# Side-chain swaps in a minibinder against a Nevskiaceae acyl-CoA thioester hydrolase

The target is an acyl-CoA thioester hydrolase from Nevskiaceae.

Target sequence: MTAYGFWTEERVRFADLDLLGHVNNKAFMTYAESGRVAFLQATGLWQRDAQRQNVVARIELDYLRELHYPNALRIGVRVLRIGRSAFTLGLGMFANGSCVATAVTVLVRIDMHTRRAVALDEDEIARLRPYLAAAP

Starting binder: MSEEEIELYVQLYEAFQDDEDEFERLLKENGFTVLEEIYEDGEITGYVVERILDDRKKVYEISLEPVS

Predicted complex (target, then binder):
Amino acid sequence: MTAYGFWTEERVRFADLDLLGHVNNKAFMTYAESGRVAFLQATGLWQRDAQRQNVVARIELDYLRELHYPNALRIGVRVLRIGRSAFTLGLGMFANGSCVATAVTVLVRIDMHTRRAVALDEDEIARLRPYLAAAP
Amino acid sequence: MSEEEIELYVQLYEAFQDDEDEFERLLKENGFTVLEEIYEDGEITGYVVERILDDRKKVYEISLEPVS
Repeated sequence: MTAYGFWTEERVRFADLDLLGHVNNKAFMTYAESGRVAFLQATGLWQRDAQRQNVVARIELDYLRELHYPNALRIGVRVLRIGRSAFTLGLGMFANGSCVATAVTVLVRIDMHTRRAVALDEDEIARLRPYLAAAP
Repeated sequence: MSEEEIELYVQLYEAFQDDEDEFERLLKENGFTVLEEIYEDGEITGYVVERILDDRKKVYEISLEPVS
């Protein structure tokens, strides 16, 4: 809990369940997306129709505990590393105080006209820095 | 994840835009095997890959389109 500087809420939906009544692993990708988008919107690194955007170049999910319906999730987001043209997010997904899944995501910053990777500018880096995992 | 590893994913994204041979070379040289191609509207938008690092297999999704 204290490892994350940003939190958002998500909800398990009945449609997320498999035939055994457990949340399908595919749904965790959606929860990771919800947390990621909420963070990027809140920090200003995602805005509709912006000329600079992000590509999810890699996502790795770890499924730690089964998740059941109904449930609410709290999704913590932190920055693990800030690179030149990319940055890494770590997400924790919590139900009833227990971490049920984590995600590690590499995001590449791109220019939408050229579709080329571009360096993070000073403003973008400054927006991410408060959320670095090693921050006090 | 090291800076070098982050830069690998930047290189994979860039190569996909410009140079299919370089993209394939990067995958092979770094131990990726493509398990599945992800399509939207008949175009590849990403890959599910596995990678062997230190005798462990890990499965990843690589996206080649902007997220919104």

Every structure and binding outcome here is a computed prediction, not a measurement.

## Design 1: I6->S + E14->S

In the starting binder, our first baseline, I6 on helix 1 rests against target R81, while E14 salt-bridges target R116 and hydrogen-bonds to the A117 backbone. The swaps are predicted to impair binding and are dropped. The model finds no reliable placement for this variant, perhaps because serine is too short to replace either contact.

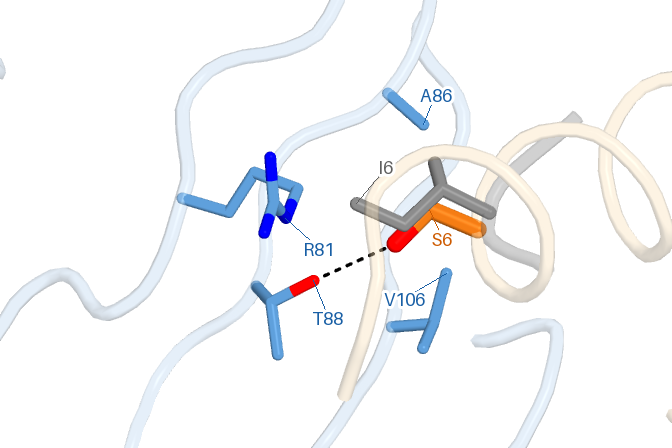
I6->S near target R81, A86, T88 and V106, with the old side chain gray, the new one orange and target residues blue. Each close-up shows one of several predicted models, with close polar atoms joined by dashes; the text counts only contacts that most of the models share.

## Design 2: I6->D + V10->W + Q17->D

Binder I6 and V10 touch target R81 and V108 respectively, and Q17 grazes target R115. By the model, this design is less likely to bind, so the baseline stays. Its pose is uncertain. Tryptophan might crowd the helix face, but either aspartate could also be responsible.

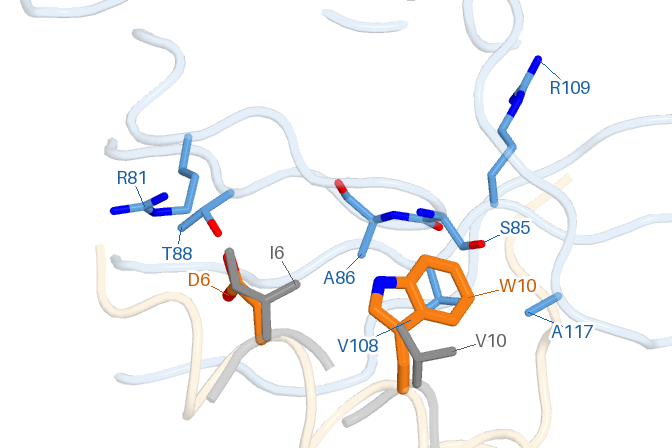
V10->W and I6->D, overlaid on the earlier pose, with target R81, S85, A86, T88, V108, R109 and A117.

## Design 3: I6->Y + E14->W

Aromatics replace I6, beside target R81, and E14, the partner of target R116. This is predicted to destabilize the complex, and neither swap is kept. Again there is no dependable pose. Designs 1 and 3 both remove the E14 salt bridge, a plausible shared cause, though both also alter position 6.

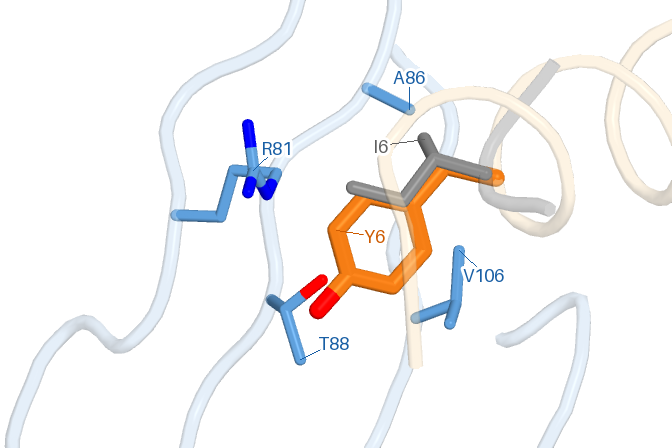
I6->Y, overlaid on the earlier pose, with target R81, A86, T88 and V106.

## Design 4: I6->E + K58->V

Binder I6 leans on target R81, and K58, on strand 3, salt-bridges target E60. Predicted binding is about the same, leaving the baseline in place. E6 salt-bridges target R81 and hydrogen-bonds to T88, but V58 hardly reaches the target, and binder Y60 loses its hydrogen bond to target R58. The gains and losses may cancel.

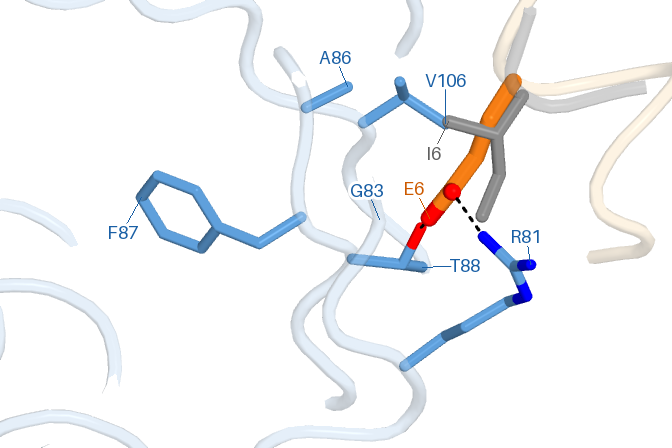
I6->E among target R81, G83, A86, F87, T88 and V106.

## Design 5: S63->L + L64->F

Binder S63 pairs backbone to backbone with target V56, while L64 only brushes target V55 and R115. The pair is predicted to improve binding and becomes the baseline. L63 lies against target R58, and the F64 backbone bonds to target V56 and A57. Binder E61 gains a salt bridge to target R58 as K58 loses its own to target E60. The larger side chains seem to reseat the strand.

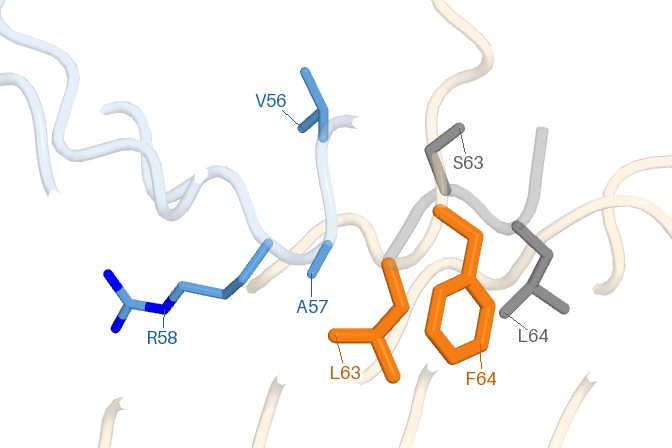
S63->L and L64->F with target V56, A57 and R58, the old binder overlaid on the new pose.

## Design 6: I6->E + I62->L

Binder I6 now touches target R81 and A86; I62 touches target M29 and pairs with the I59 backbone. The model rates this design more likely to bind, and both swaps carry forward. E6 salt-bridges target R81 and hydrogen-bonds to T88 and the G83 backbone, while L62 adds packing against target I59. A carboxylate probably suits that cluster of donors, although neither swap is tested alone.

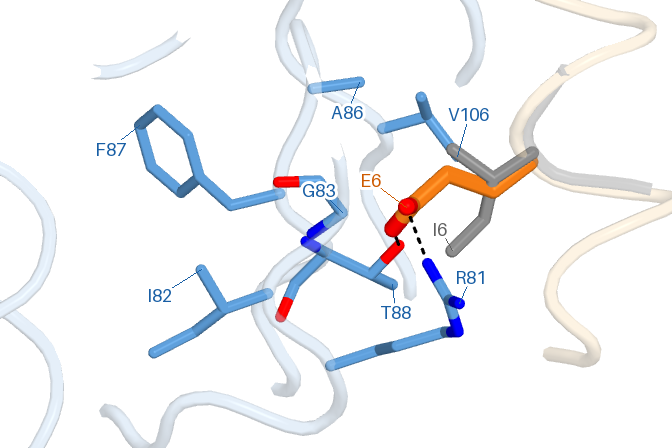
I6->E beside target R81, G83, A86, F87 and T88.

## Design 7: Y60->I + E61->Y

Binder Y60 scarcely meets target I59 and E60, and E61 salt-bridges target R58. The swaps are predicted to stabilize the complex and join the baseline. I60 packs against target R58, while Y61 takes over from L62 both the target M29 contact and the I59 backbone bond. Covering this nonpolar patch may be worth more than the lost salt bridge.

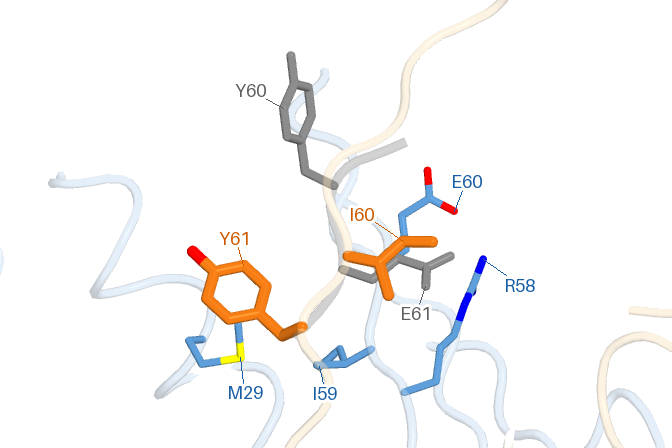
Y60->I and E61->Y with target M29, R58, I59 and E60, the old binder overlaid on the new pose.

## Design 8: K58->M + Y61->L

Binder K58 contacts target E60, and Y61 covers target M29 and I59. The result is less likely to bind, by the model, and is set aside. Both new residues keep the same partners, so the contacts explain little. Losing the aromatic surface or the positive charge near target E60 could matter.

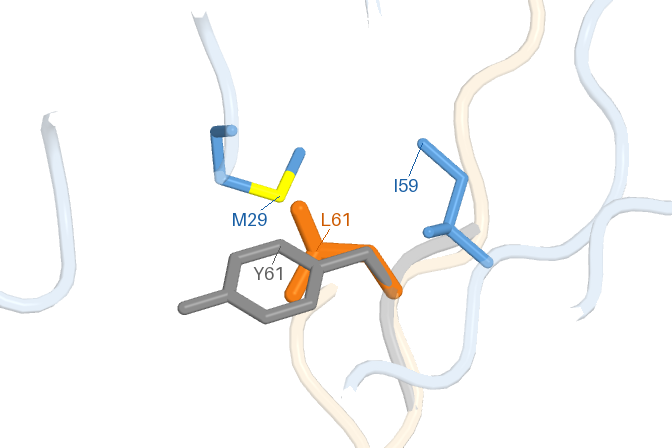
Y61->L beside target M29 and I59.

## Design 9: V10->L + L63->M

Binder V10 sits loosely near target V108; L63 now lies on target V56 and I59. These swaps are predicted to impair binding severely, and the baseline holds. M63 keeps the leucine's contacts and L10 reaches target V108, but binder Y13 loses packing on target R115, and E14 lets go of target A117. Extra bulk at position 10 may nudge the helix away from that loop.

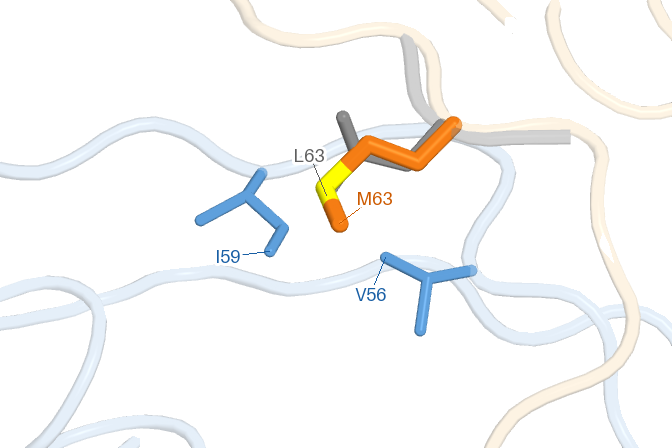
L63->M beside target V56 and I59.

## Design 10: E3->G + Y13->F + F64->Y

Binder E3 salt-bridges target R81, and F64 touches target A57. Y13 packs against target V55, I110 and R115, hydrogen-bonding to the R115 backbone. Predicted stability is essentially unchanged, and the swaps are not adopted. G3 gives up the salt bridge, F13 keeps nonpolar packing, and Y64 stays on target A57. Binder Q17 picks up the backbone bond to target R115, possibly compensating for the missing hydroxyl.

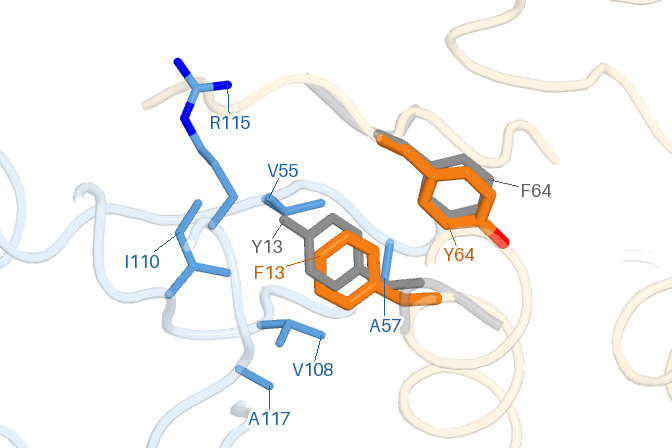
Y13->F and F64->Y with target V55, A57, V108, I110, R115 and A117.

## Design 11: E3->Y + I60->D

Binder E3 pairs with target R81, and I60 rests on target R58. By the model, binding is far less likely, so both swaps are discarded. Y3 retains only packing. D60 salt-bridges target R58 but sits close to target E60, and binder L63 loses its backbone bond to target V56. Since design 10 tolerates losing E3, charge repulsion at position 60 is the likelier cause.

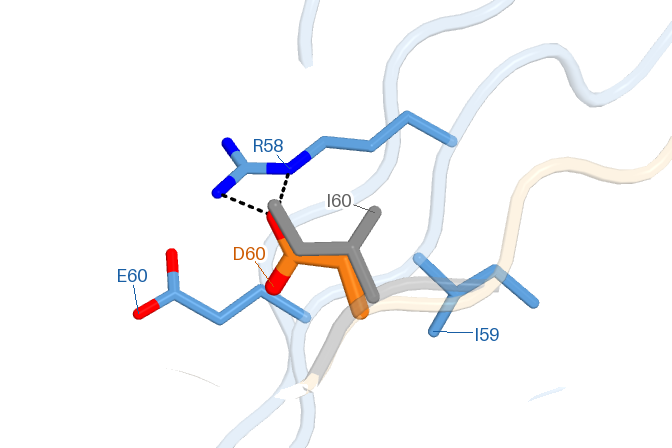
I60->D near target R58, I59 and E60.

## Design 12: M1->E + S68->V

At the binder's ends, M1 lies across target R58, T88 and V106, and the S68 backbone bonds to target W46. The changes are predicted to destabilize the complex greatly and are not kept. E1 finds no lasting contact, and V68 only skims target W46. Both ends apparently loosen, and their contributions cannot be separated.

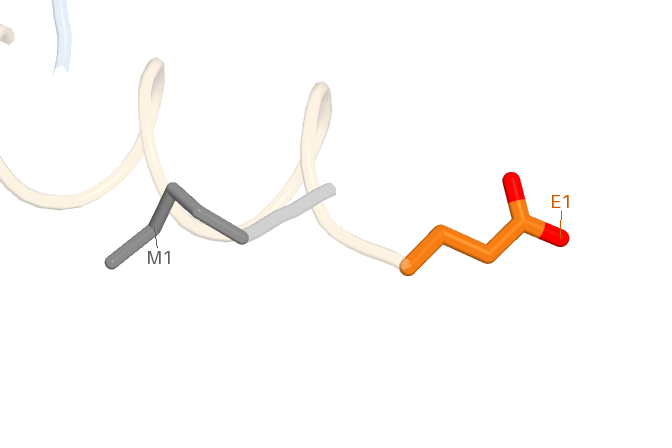
M1->E, the old binder overlaid on the new pose, with no target residue near enough to draw.

## Design 13: P66->K + V67->I + S68->Q

In the binder's tail, P66 touches target I110, M112 and R115, V67 pairs with target N54, and both V67 and S68 bond to target W46. This trio is predicted to improve binding and becomes the baseline. I67 inherits the proline's nonpolar site. K66 salt-bridges target E33 and pairs with the V56 backbone, while Q68 hydrogen-bonds to target E33, R36 and N54. Replacing proline frees a backbone NH, which may help the tail pair along the target strand and reach the polar helix residues.

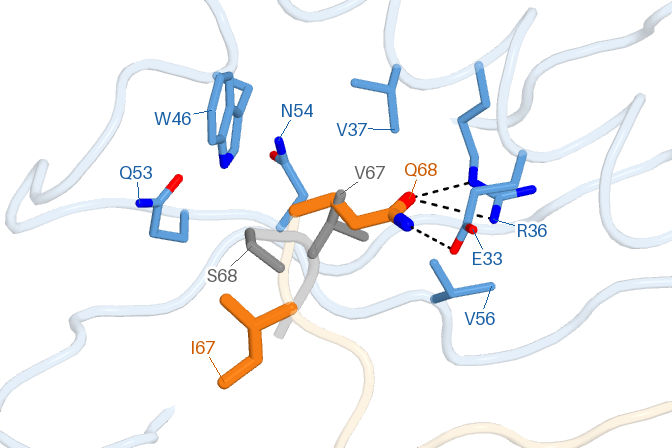
V67->I and S68->Q with target E33, R36, V37, W46, Q53, N54 and V56.

## Design 14: D18->Q + L62->V

Binder D18 salt-bridges target R116, and L62 now leans on target R58. The model makes this design much less likely to bind, so the baseline stands. Q18 touches target R116 without the charge pairing. V62 takes the target M29 contact from binder Y61, while binder K58 and I60 lose their packing. Either the lost salt bridge or a shifted strand could account for it.

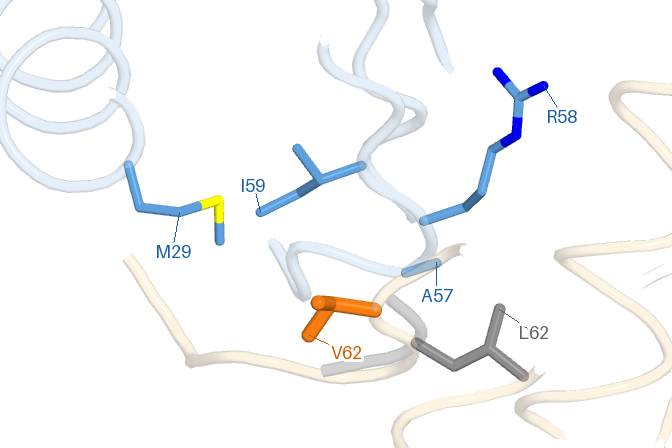
L62->V with target M29, A57, R58 and I59.

## Design 15: E6->Y + Y61->R

Binder E6 bonds to target R81, G83 and T88, and Y61 sits on target M29. The pair is predicted to impair binding sharply and is dropped. No trustworthy pose emerges. Tyrosine presumably cannot reproduce the carboxylate's network, and arginine may fit poorly on a nonpolar patch near target R58.

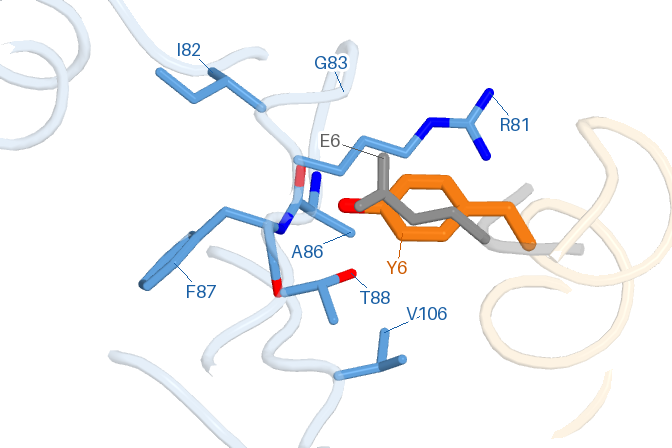
E6->Y near target R81, G83, A86, F87 and T88.

## Design 16: E6->D + L63->S

Both swaps shorten a side chain: E6 reaches target R81, T88 and the G83 backbone, and L63 covers target V56 and I59. They are predicted to destabilize the complex substantially, and neither is retained. D6 keeps target R81 and T88 but misses G83. S63 bonds to the target A57 backbone and loses the leucine's packing. Shorter reach and less buried surface probably both contribute.

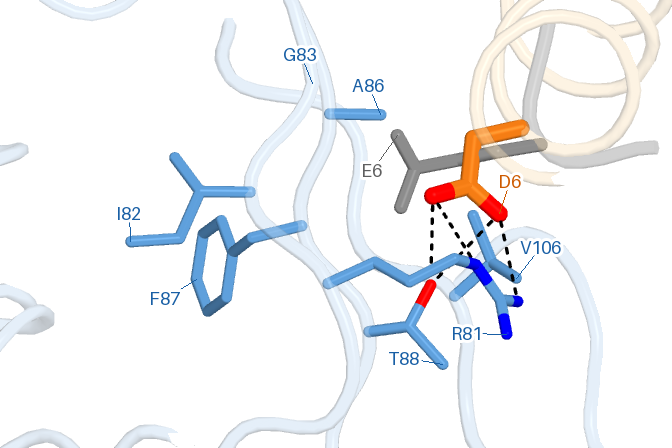
E6->D near target R81, G83, A86, F87 and T88.

## What this target wants from a binder

Design 13 is the best overall, combining the swaps of designs 5, 6, 7 and 13. By the model, it is far more likely to bind than the starting binder.

Final binder: MSEEEEELYVQLYEAFQDDEDEFERLLKENGFTVLEEIYEDGEITGYVVERILDDRKKVIYLLFEKIQ

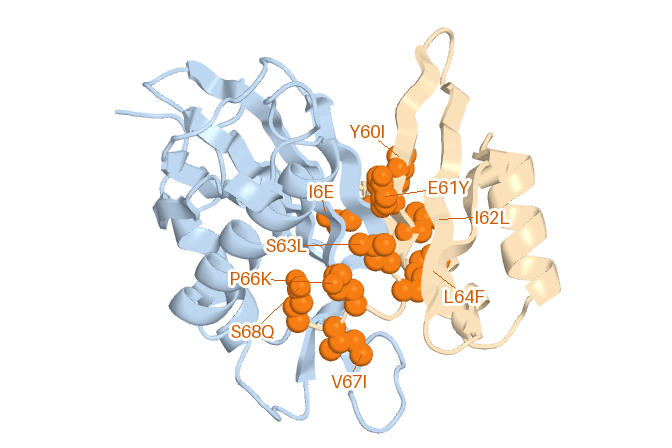
The final complex, with the target pale blue, the binder pale orange and side chains that differ from the start as orange spheres.

On the binder's helix side, the predictions favor glutamate at 6 for the target's R81/G83/T88 site, an aromatic at 13 against target V55 and I110, and acids at 14 and 18 facing target R116. They also lean toward methionine at 1 and a small valine at 10.

Along the strand, they favor backbone pairing with target N54, V56 and I59, supported by nonpolar or aromatic side chains at binder positions 60 to 64. The preferred tail has lysine at 66 for target E33, isoleucine at 67 for target I110 and M112, and glutamine at 68 for target E33 and R36.

The predictions disfavor an acid at 60, an aromatic or shortened side chain at 6, leucine or arginine at 61, and stripping nonpolar packing from 1 or 63. Every design changes several residues at once, so these single-position preferences remain inferences.